# Mutating a minibinder against a STAS domain-containing protein

The target is a STAS domain-containing protein from Bacilli.

Target sequence: MAKMQIQIEKDSNEIKYISILRKNTKKSISEIRELINNKDFLLSYNLLEIDELLEMKKIVGILLDAGAKVHLFEDNREVSIELLNNLIESHFDTQRYREEIDEQRFKED

Starting binder sequence: MSAERRYLIRRLAEYTASLADHKRAFRAASRRVAAGDDSPETIRERKIALRMVFLYTREIRKILRKLRQ

Folding the sequences together gives this model.
């Protein structure tokens, strides 16, 4: 299943990050602290679900405003925040005809 | 070589690998559809794989443009 995932770096503002994540997820304080300490994924959301992508964008924005160094992953490969924004935009893209043309050319390769 | 250029070269390699993975996923899902597996899950997998191919192709083009500057 295709996932967008995040991790953050531990720093002196960790209490702020824990507070943000506790308010915006169902994770416990101890679970969040362990994930940060181990550089494990804090969120693992389905690429196919626009509501999950929008929630991730919201949480990432709050963490960045708090000073967090946020690392975003498509499955296990790091990607830019710009790629997340582009993926969200593609869910609302009305250029269906162009996508269909590109799909046909890709199949012929 | 500048730090920015080194970053772009690393990102290009990562995105090229991701593009290859999603191309393989698209072809695999397409073969399942052609073999008669038209379940909603297989169709969604095929659609997302193609979307990721287009996304990574566009991001790679952006990186290549920056490297030519």
């Amino acid at each position: 299943m295709a996932k967008m995932q995040i991790q953050i770096e531990k720093d002196s503002n960790e209490i702020k990050y824990i507070s943000i994540l506790r308010k915006n997820t169902k994770k416990s304080i101890s679970e969040i602290r362990e994930l940060i300490n181990n550089k494990d994924f804090l969120l693992s959301y389905n690429l196919l679900e626009i509501d999950e992508l929008l929630e991730m964008k919201k949480i990432v924005g709050i963490l960045l405003d708090a000073g967090a160094k946020v690392h975003l992953f498509e499955d296990n490969r790091e990607v830019s925040i710009e790629l997340l924004n582009n993926l969200i935009e593609s869910h609302f893209d009305t250029q269906r005809y162009r996508e269909e043309i590109d799909e046909q050319r890709f199949k012929e390769d | 070589m500048s730090a920015e250029r080194r970053y772009l070269i690393r990102r290009l390699a990562e995105y090229t690998a991701s593009l290859a993975d999603h191309k393989r996923a698209f072809r695999a899902a397409s073969r399942r559809v052609a073999a008669g597996d038209d379940s909603p899950e297989t169709i969604r997998e095929r659609k997302i794989a193609l979307r990721m191919v287009f996304l990574y192709t566009r991001e790679i083009r952006k990186i290549l443009r920056k490297l030519r500057q």

Every structure and binding outcome here is a computed prediction, and nothing has been measured.

## Helix 1 and the target's E78–S80 loop

Round 1 makes K23→E in the binder's first helix, where the lysine has no lasting contact with the target. The mutation is predicted to be harmful. The variant cannot be placed on the target with confidence. Reversing the charge may be unfavorable, but no lost contact explains the result. The starting sequence remains the working design, the one each round builds on until a variant outranks it.

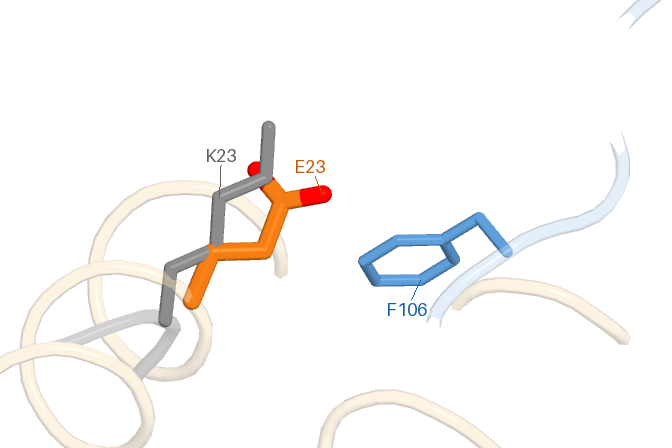
K23→E is shown with target F106, with the old side chain in gray, the new one in orange and the target in blue. Throughout, dashed lines are the polar contacts of just the one model drawn; the text counts only contacts that most of the models share.

Round 2 combines R11→K/F26→Y. Binder R11 only grazes target E78, V79 and S80, and F26 has no consistent partner. Predicted binding is weaker, and again no reliable pose emerges. Both substitutions are chemically mild, and the loss cannot be assigned to either one.

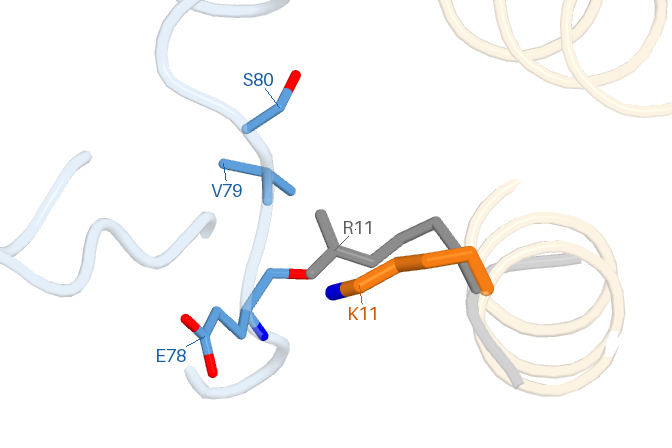
R11→K is laid onto the earlier pose beside target E78, V79 and S80.

In round 3, R11→L replaces the same loosely engaged arginine with a hydrophobic side chain. Predicted binding is about the same, so the mutation is not kept. The binder adopts a different pose, in which L11 just brushes target N86. Leucine alone seems insufficient to hold this helix against the loop.

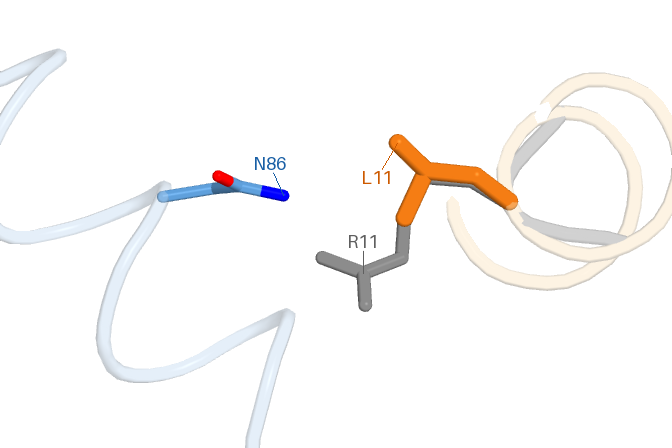
R11→L appears near target N86, with the old binder laid onto the new pose.

## The target-facing sides of both helices

Round 4 moves to helix 2 with I48→V/L55→F. Binder I48 rests against target L48, and binder L55 lies on N86 and L87 of a target helix. The pair is predicted to diminish binding sharply. There is no trustworthy pose to inspect. Valine removes a little bulk, whereas phenylalanine adds a rigid ring that may fit poorly against the helix, but this round does not separate their effects.

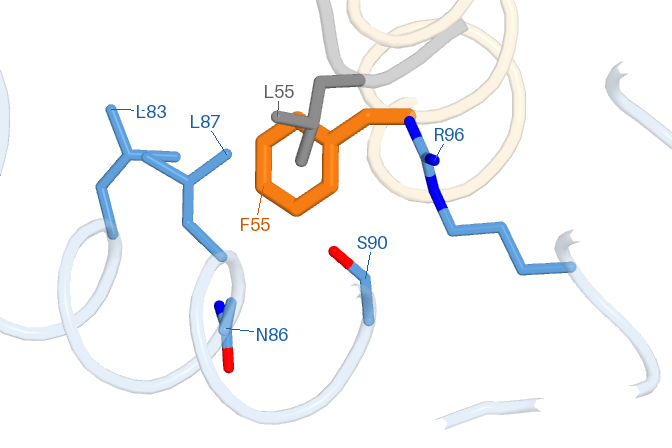
L55→F is shown with target L83, N86, L87, S90 and R96.

Round 5 makes R11→L/E14→N on helix 1. Binder R11 skims the target's E78–S80 loop, and E14 makes only glancing contact with target R77 and E78. Predicted binding is much stronger, and both mutations enter the working design.

L11 now packs against target V79, while N14 lies against target R77 and hydrogen-bonds to the backbone of E78. Binder Y15 gains a hydrogen bond to target S80, and both Y15 and L55 reach target L83, although binder M52 loses contact with target E74. Since R11→L alone makes little difference, E14→N is what matters once leucine is present. A short, neutral amide can donate a hydrogen bond to backbone, and it probably approaches the acidic target E78 more easily than glutamate does. Whether it would help without L11 is untested.

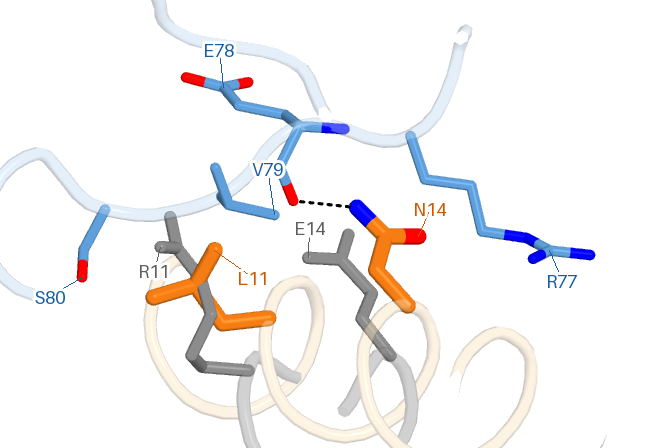
R11→L/E14→N is shown against target R77, E78, V79 and S80.

## The edge near target F106

Round 6 tries F26→L, at a binder position whose ring touches target F106 in the working design. The change is predicted to be harmless but brings no gain, so F26 stays. The leucine has no regular partner and the pose shifts. Binder R51 meets target Y97, binder M52 regains target E74, and binder R58 comes close to the like-charged target R96. The aromatic contact appears dispensable.

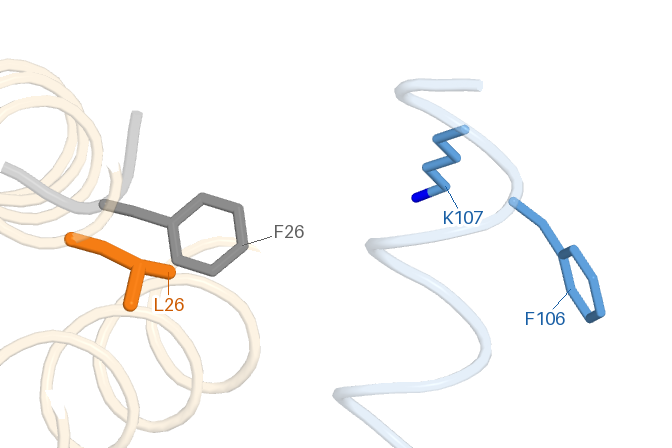
F26→L is shown with target F106 and K107.

Binder K23 also leans on target F106 in the working design, and round 7 makes K23→R. The variant is neither superior nor inferior by the score, and it is set aside. Arginine keeps no stable contact with the target. Taken with round 1, this suggests that charge may matter more at position 23 than touching F106 does.

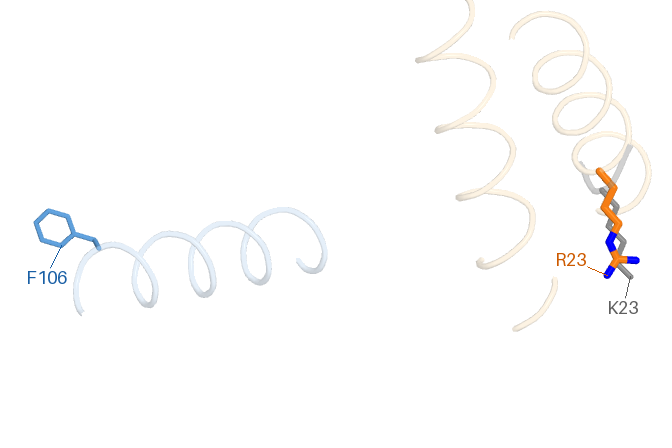
K23→R is shown beside target F106.

## Helix 2 against target L47, L48 and the L83–H91 stretch

Round 8 makes M52→S, where the binder's methionine nestles against target L47 and L87. This is predicted to be very harmful. Serine holds neither contact, and is probably too short and polar to cover the two leucines.

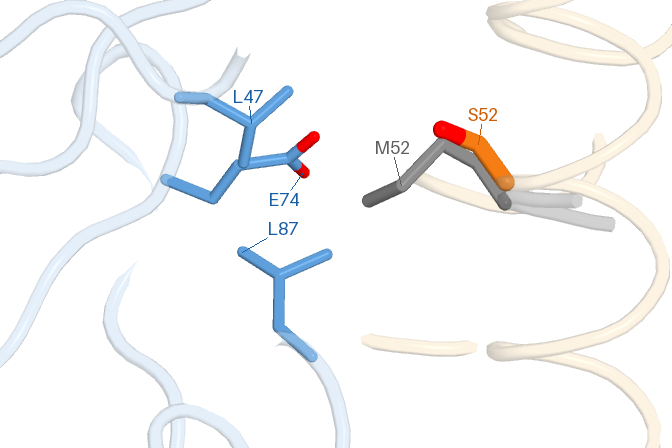
M52→S is shown with target L47, E74 and L87.

Round 9 introduces L55→D, one turn along the helix, where leucine contacts target L83, N86 and L87. Predicted binding is far weaker. The binder takes up a different pose, with D55 forming a salt bridge to target R22 and touching target I29. Burying a carboxylate against the original leucines would be costly, which may explain the move. A new salt bridge does not by itself signal a better design.

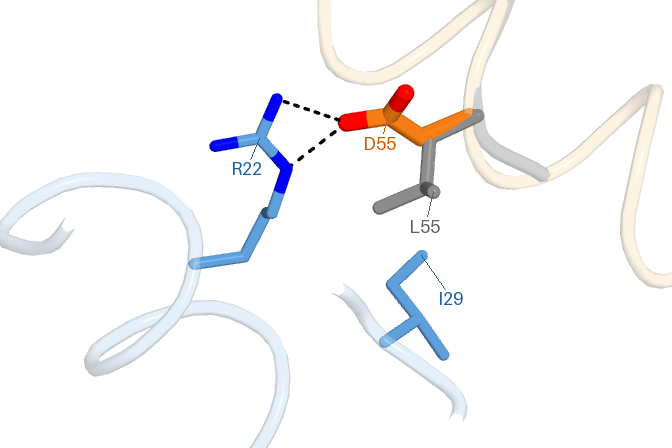
L55→D appears with target R22 and I29, with the old binder laid onto the new pose.

Round 10 pairs R51→M/F54→N. Binder R51 rests on target S90 but sits near the positive charge of target R96, and binder F54 touches target D102. The pair is predicted to boost binding and is carried forward.

M51 packs against target S90 and H91, while N54 has no persistent partner. Binder R58 gains a hydrogen bond to target S90, and L55 loses its contact with target L83. Methionine plausibly preserves much of arginine's reach while removing the repulsion, though the credit belongs to the two mutations together.

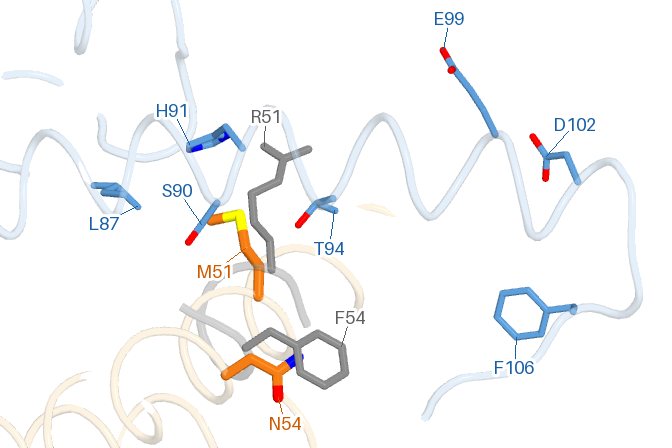
R51→M/F54→N is shown with target residues including S90, H91 and D102.

In round 11, I48→G removes the binder side chain that lies against target L48. The variant is superior by the score and becomes the working design. Glycine scarcely touches that leucine, but binder L55 recovers its contact with target L83, and binder E59 now packs there too. Glycine usually destabilizes a helix, yet here the missing bulk may let helix 2 settle more favorably. The result also casts suspicion on L55→F in round 4, without proving it responsible.

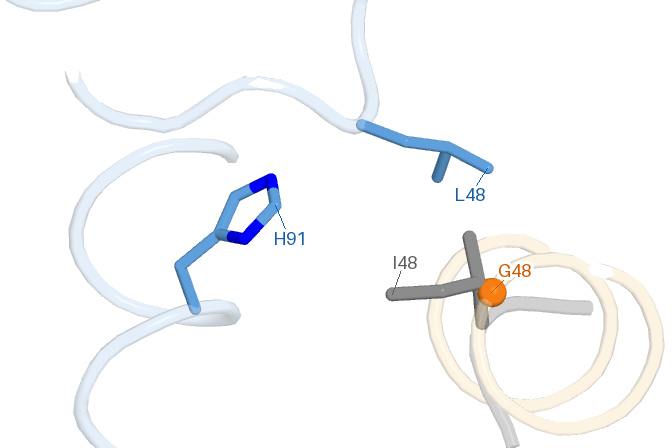
I48→G is shown with target L48 and H91.

## Contacts around the central leucines

Round 12 makes L11→N/M51→Y. Binder L11 covers target V79, and M51 lies across target S90 and H91. The result is far inferior by the score. N11 only grazes target S80, and Y51 keeps H91 alone. The binder also loses the packing of H22 on target E74, the packing of M52 on target L87, and the salt bridge from R44 to target E49. Asparagine may be too polar for the valine, or tyrosine too bulky for its site, or both.

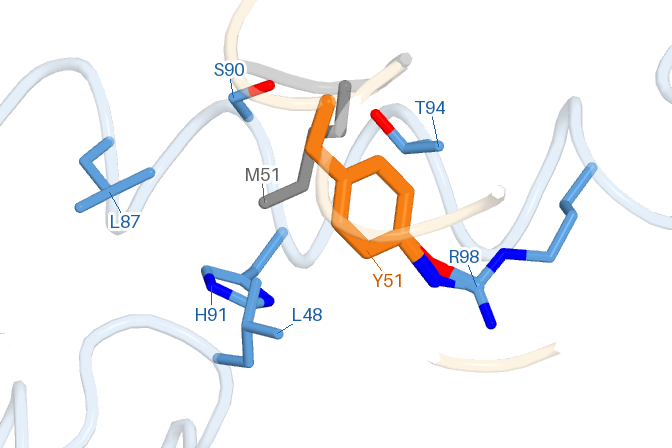
M51→Y is shown with target L48, L87, S90, H91, T94 and R98.

Round 13 tests A17→P/R44→K. Binder A17 touches target R77, while binder R44 forms a salt bridge with target E49 and a hydrogen bond to the backbone of target L48. Predicted binding is essentially unchanged, and the pair is not adopted. Proline still touches R77 and lysine keeps the salt bridge, although the backbone hydrogen bond goes, as does the packing of binder E59 on target L83. A positive charge may be enough at position 44. Proline remains a folding risk within a helix, even though no net penalty shows here.

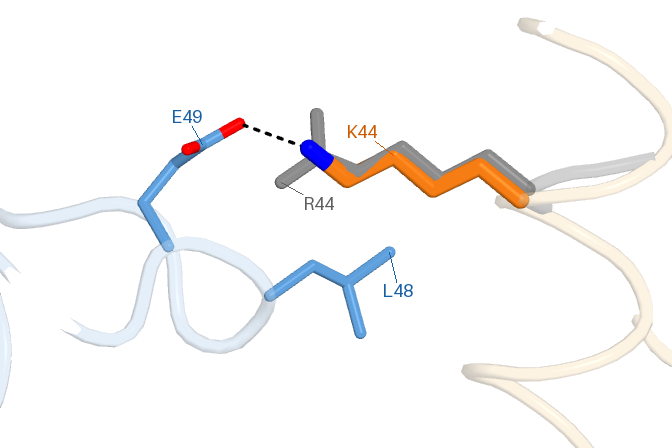
R44→K is shown with target L48 and E49.

Round 14 makes A17→L, enlarging the alanine that touches target R77. This is predicted to be harmless, with no advantage, and A17 is retained. Leucine packs against the same arginine. With alanine, proline and leucine all making that contact, the position seems undemanding about shape.

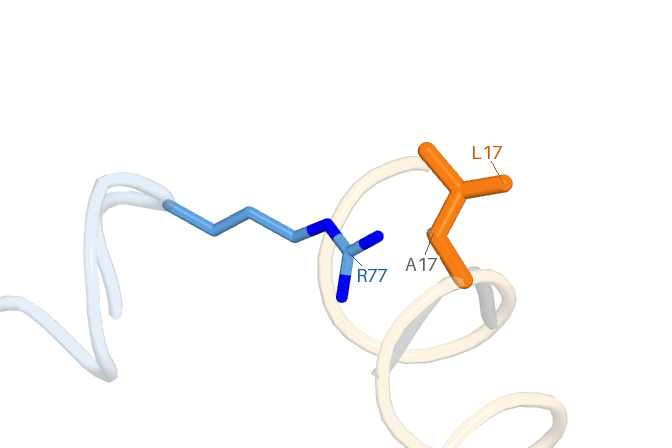
A17→L appears beside target R77, with the old binder laid onto the new pose.

Round 15 restores two starting residues with N14→E/M51→R. Binder N14 engages target R77 and the backbone of E78, and M51 contacts target S90 and H91. Together the mutations are predicted to diminish binding greatly.

The pose shifts, so that E14 lies against target V79, S80 and L83 and hydrogen-bonds to S80, while R51 moves to target L48. New contacts appear, including a hydrogen bond from binder Y7 to target N86. However, binder L11 and Y15 both lose target V79, and Y15 loses its bond to the S80 backbone. The restored charges probably disturb how the helices line up on the target, though their separate shares are unknown.

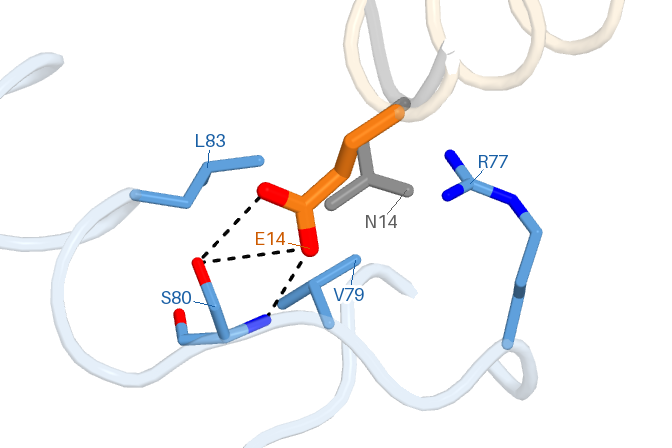
N14→E appears with target R77, V79, S80 and L83, with the old binder laid onto the new pose.

Round 16 combines N14→D/M52→W, changing the binder amide that bonds to target E78 and the methionine that contacts target L47 and L87. Predicted binding is much weaker, and the variant finds no dependable pose. Aspartate, like glutamate, brings a negative charge and lacks the amide's hydrogen-bond donor, while tryptophan may be too large for the space by the leucines. Either could account for the loss.

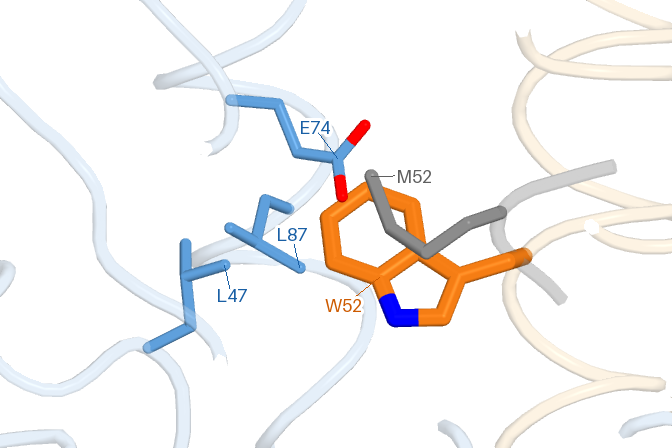
M52→W is shown with target L47, E74 and L87.

## The rings around target E74

Round 17 makes H22→Y, where the binder's histidine both rests against target E74 and hydrogen-bonds to it. Predicted binding holds level, and the working design keeps H22. Tyrosine reproduces both interactions. Binder S18 gains a hydrogen bond to target E74, and binder E59 trades packing on target L83 for N86. Either ring seems adequate, perhaps because each carries a donor.

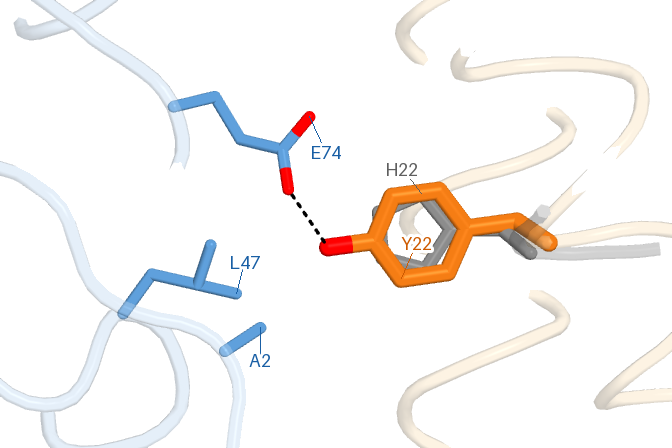
H22→Y is shown with target A2, L47 and E74.

Round 18 makes Y56→S. This binder tyrosine hydrogen-bonds to target E74 and packs against E74 and L83. The mutation is predicted to be severely harmful. Serine makes no sustained contact, and the binder also loses the contacts of M52 with target L87 and R58 with target S90. Binder S18 switches its hydrogen bond from target R77 to E74. Keeping a hydroxyl is apparently not enough without the ring that positions it and fills the space.

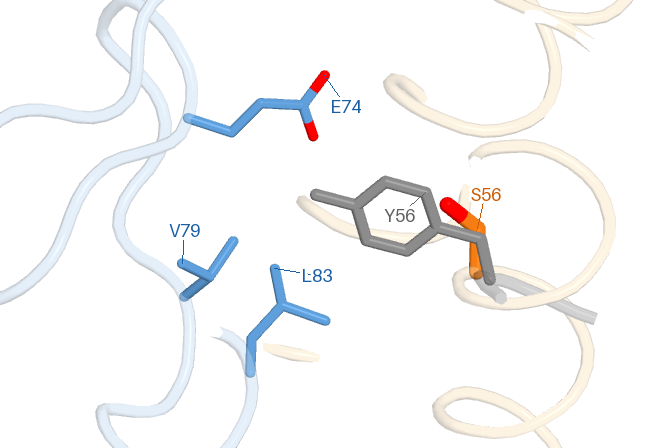
Y56→S is shown with target E74, V79 and L83.

## The whole interface

The best design overall is the working design from round 11, carrying R11→L/E14→N/I48→G/R51→M/F54→N. Its predicted binding is much stronger than that of the start, and its interface is modelled with confidence.

Final binder sequence: MSAERRYLIRLLANYTASLADHKRAFRAASRRVAAGDDSPETIRERKGALMMVNLYTREIRKILRKLRQ

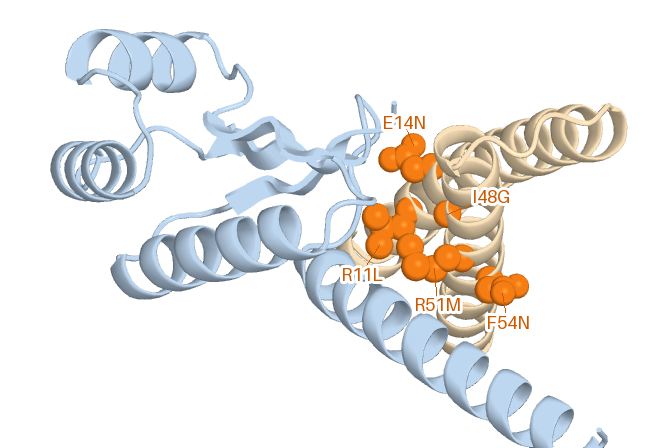
The final complex shows the target in pale blue and the binder in pale orange, with side chains that differ from the start as orange spheres.

On helix 2, the predictions favor hydrophobic side chains that cover the target's leucines: M52 against target L47 and L87, L55 against target L83 and L87, and Y56 against target L83 with a hydrogen bond to E74. Nearby, they prefer glycine to isoleucine at binder position 48, and M51 with N54 to the original arginine and phenylalanine. Polar contacts flank this patch, with a positive residue at binder position 44 for target E49, and hydrogen bonds from binder R58 and E59 to target S90 and N86.

On helix 1, the predictions favor a neutral amide at position 14 for the backbone of target E78, together with leucine at position 11 for target V79. A ring bearing a donor at position 22 suits target E74. Binder Y15 holds target V79, S80 and L83, and binder D21 forms a salt bridge with target R77, although neither is tested by mutation. Positions 17 and 26 show some tolerance.

The changes to avoid, by these predictions, are serine at binder positions 52 or 56 and an acidic residue at 55 or 23. Acidic residues at 14, asparagine at 11 and aromatic rings at 51, 52 or 55 also look unfavorable, but that evidence comes mostly from paired mutations and is less certain.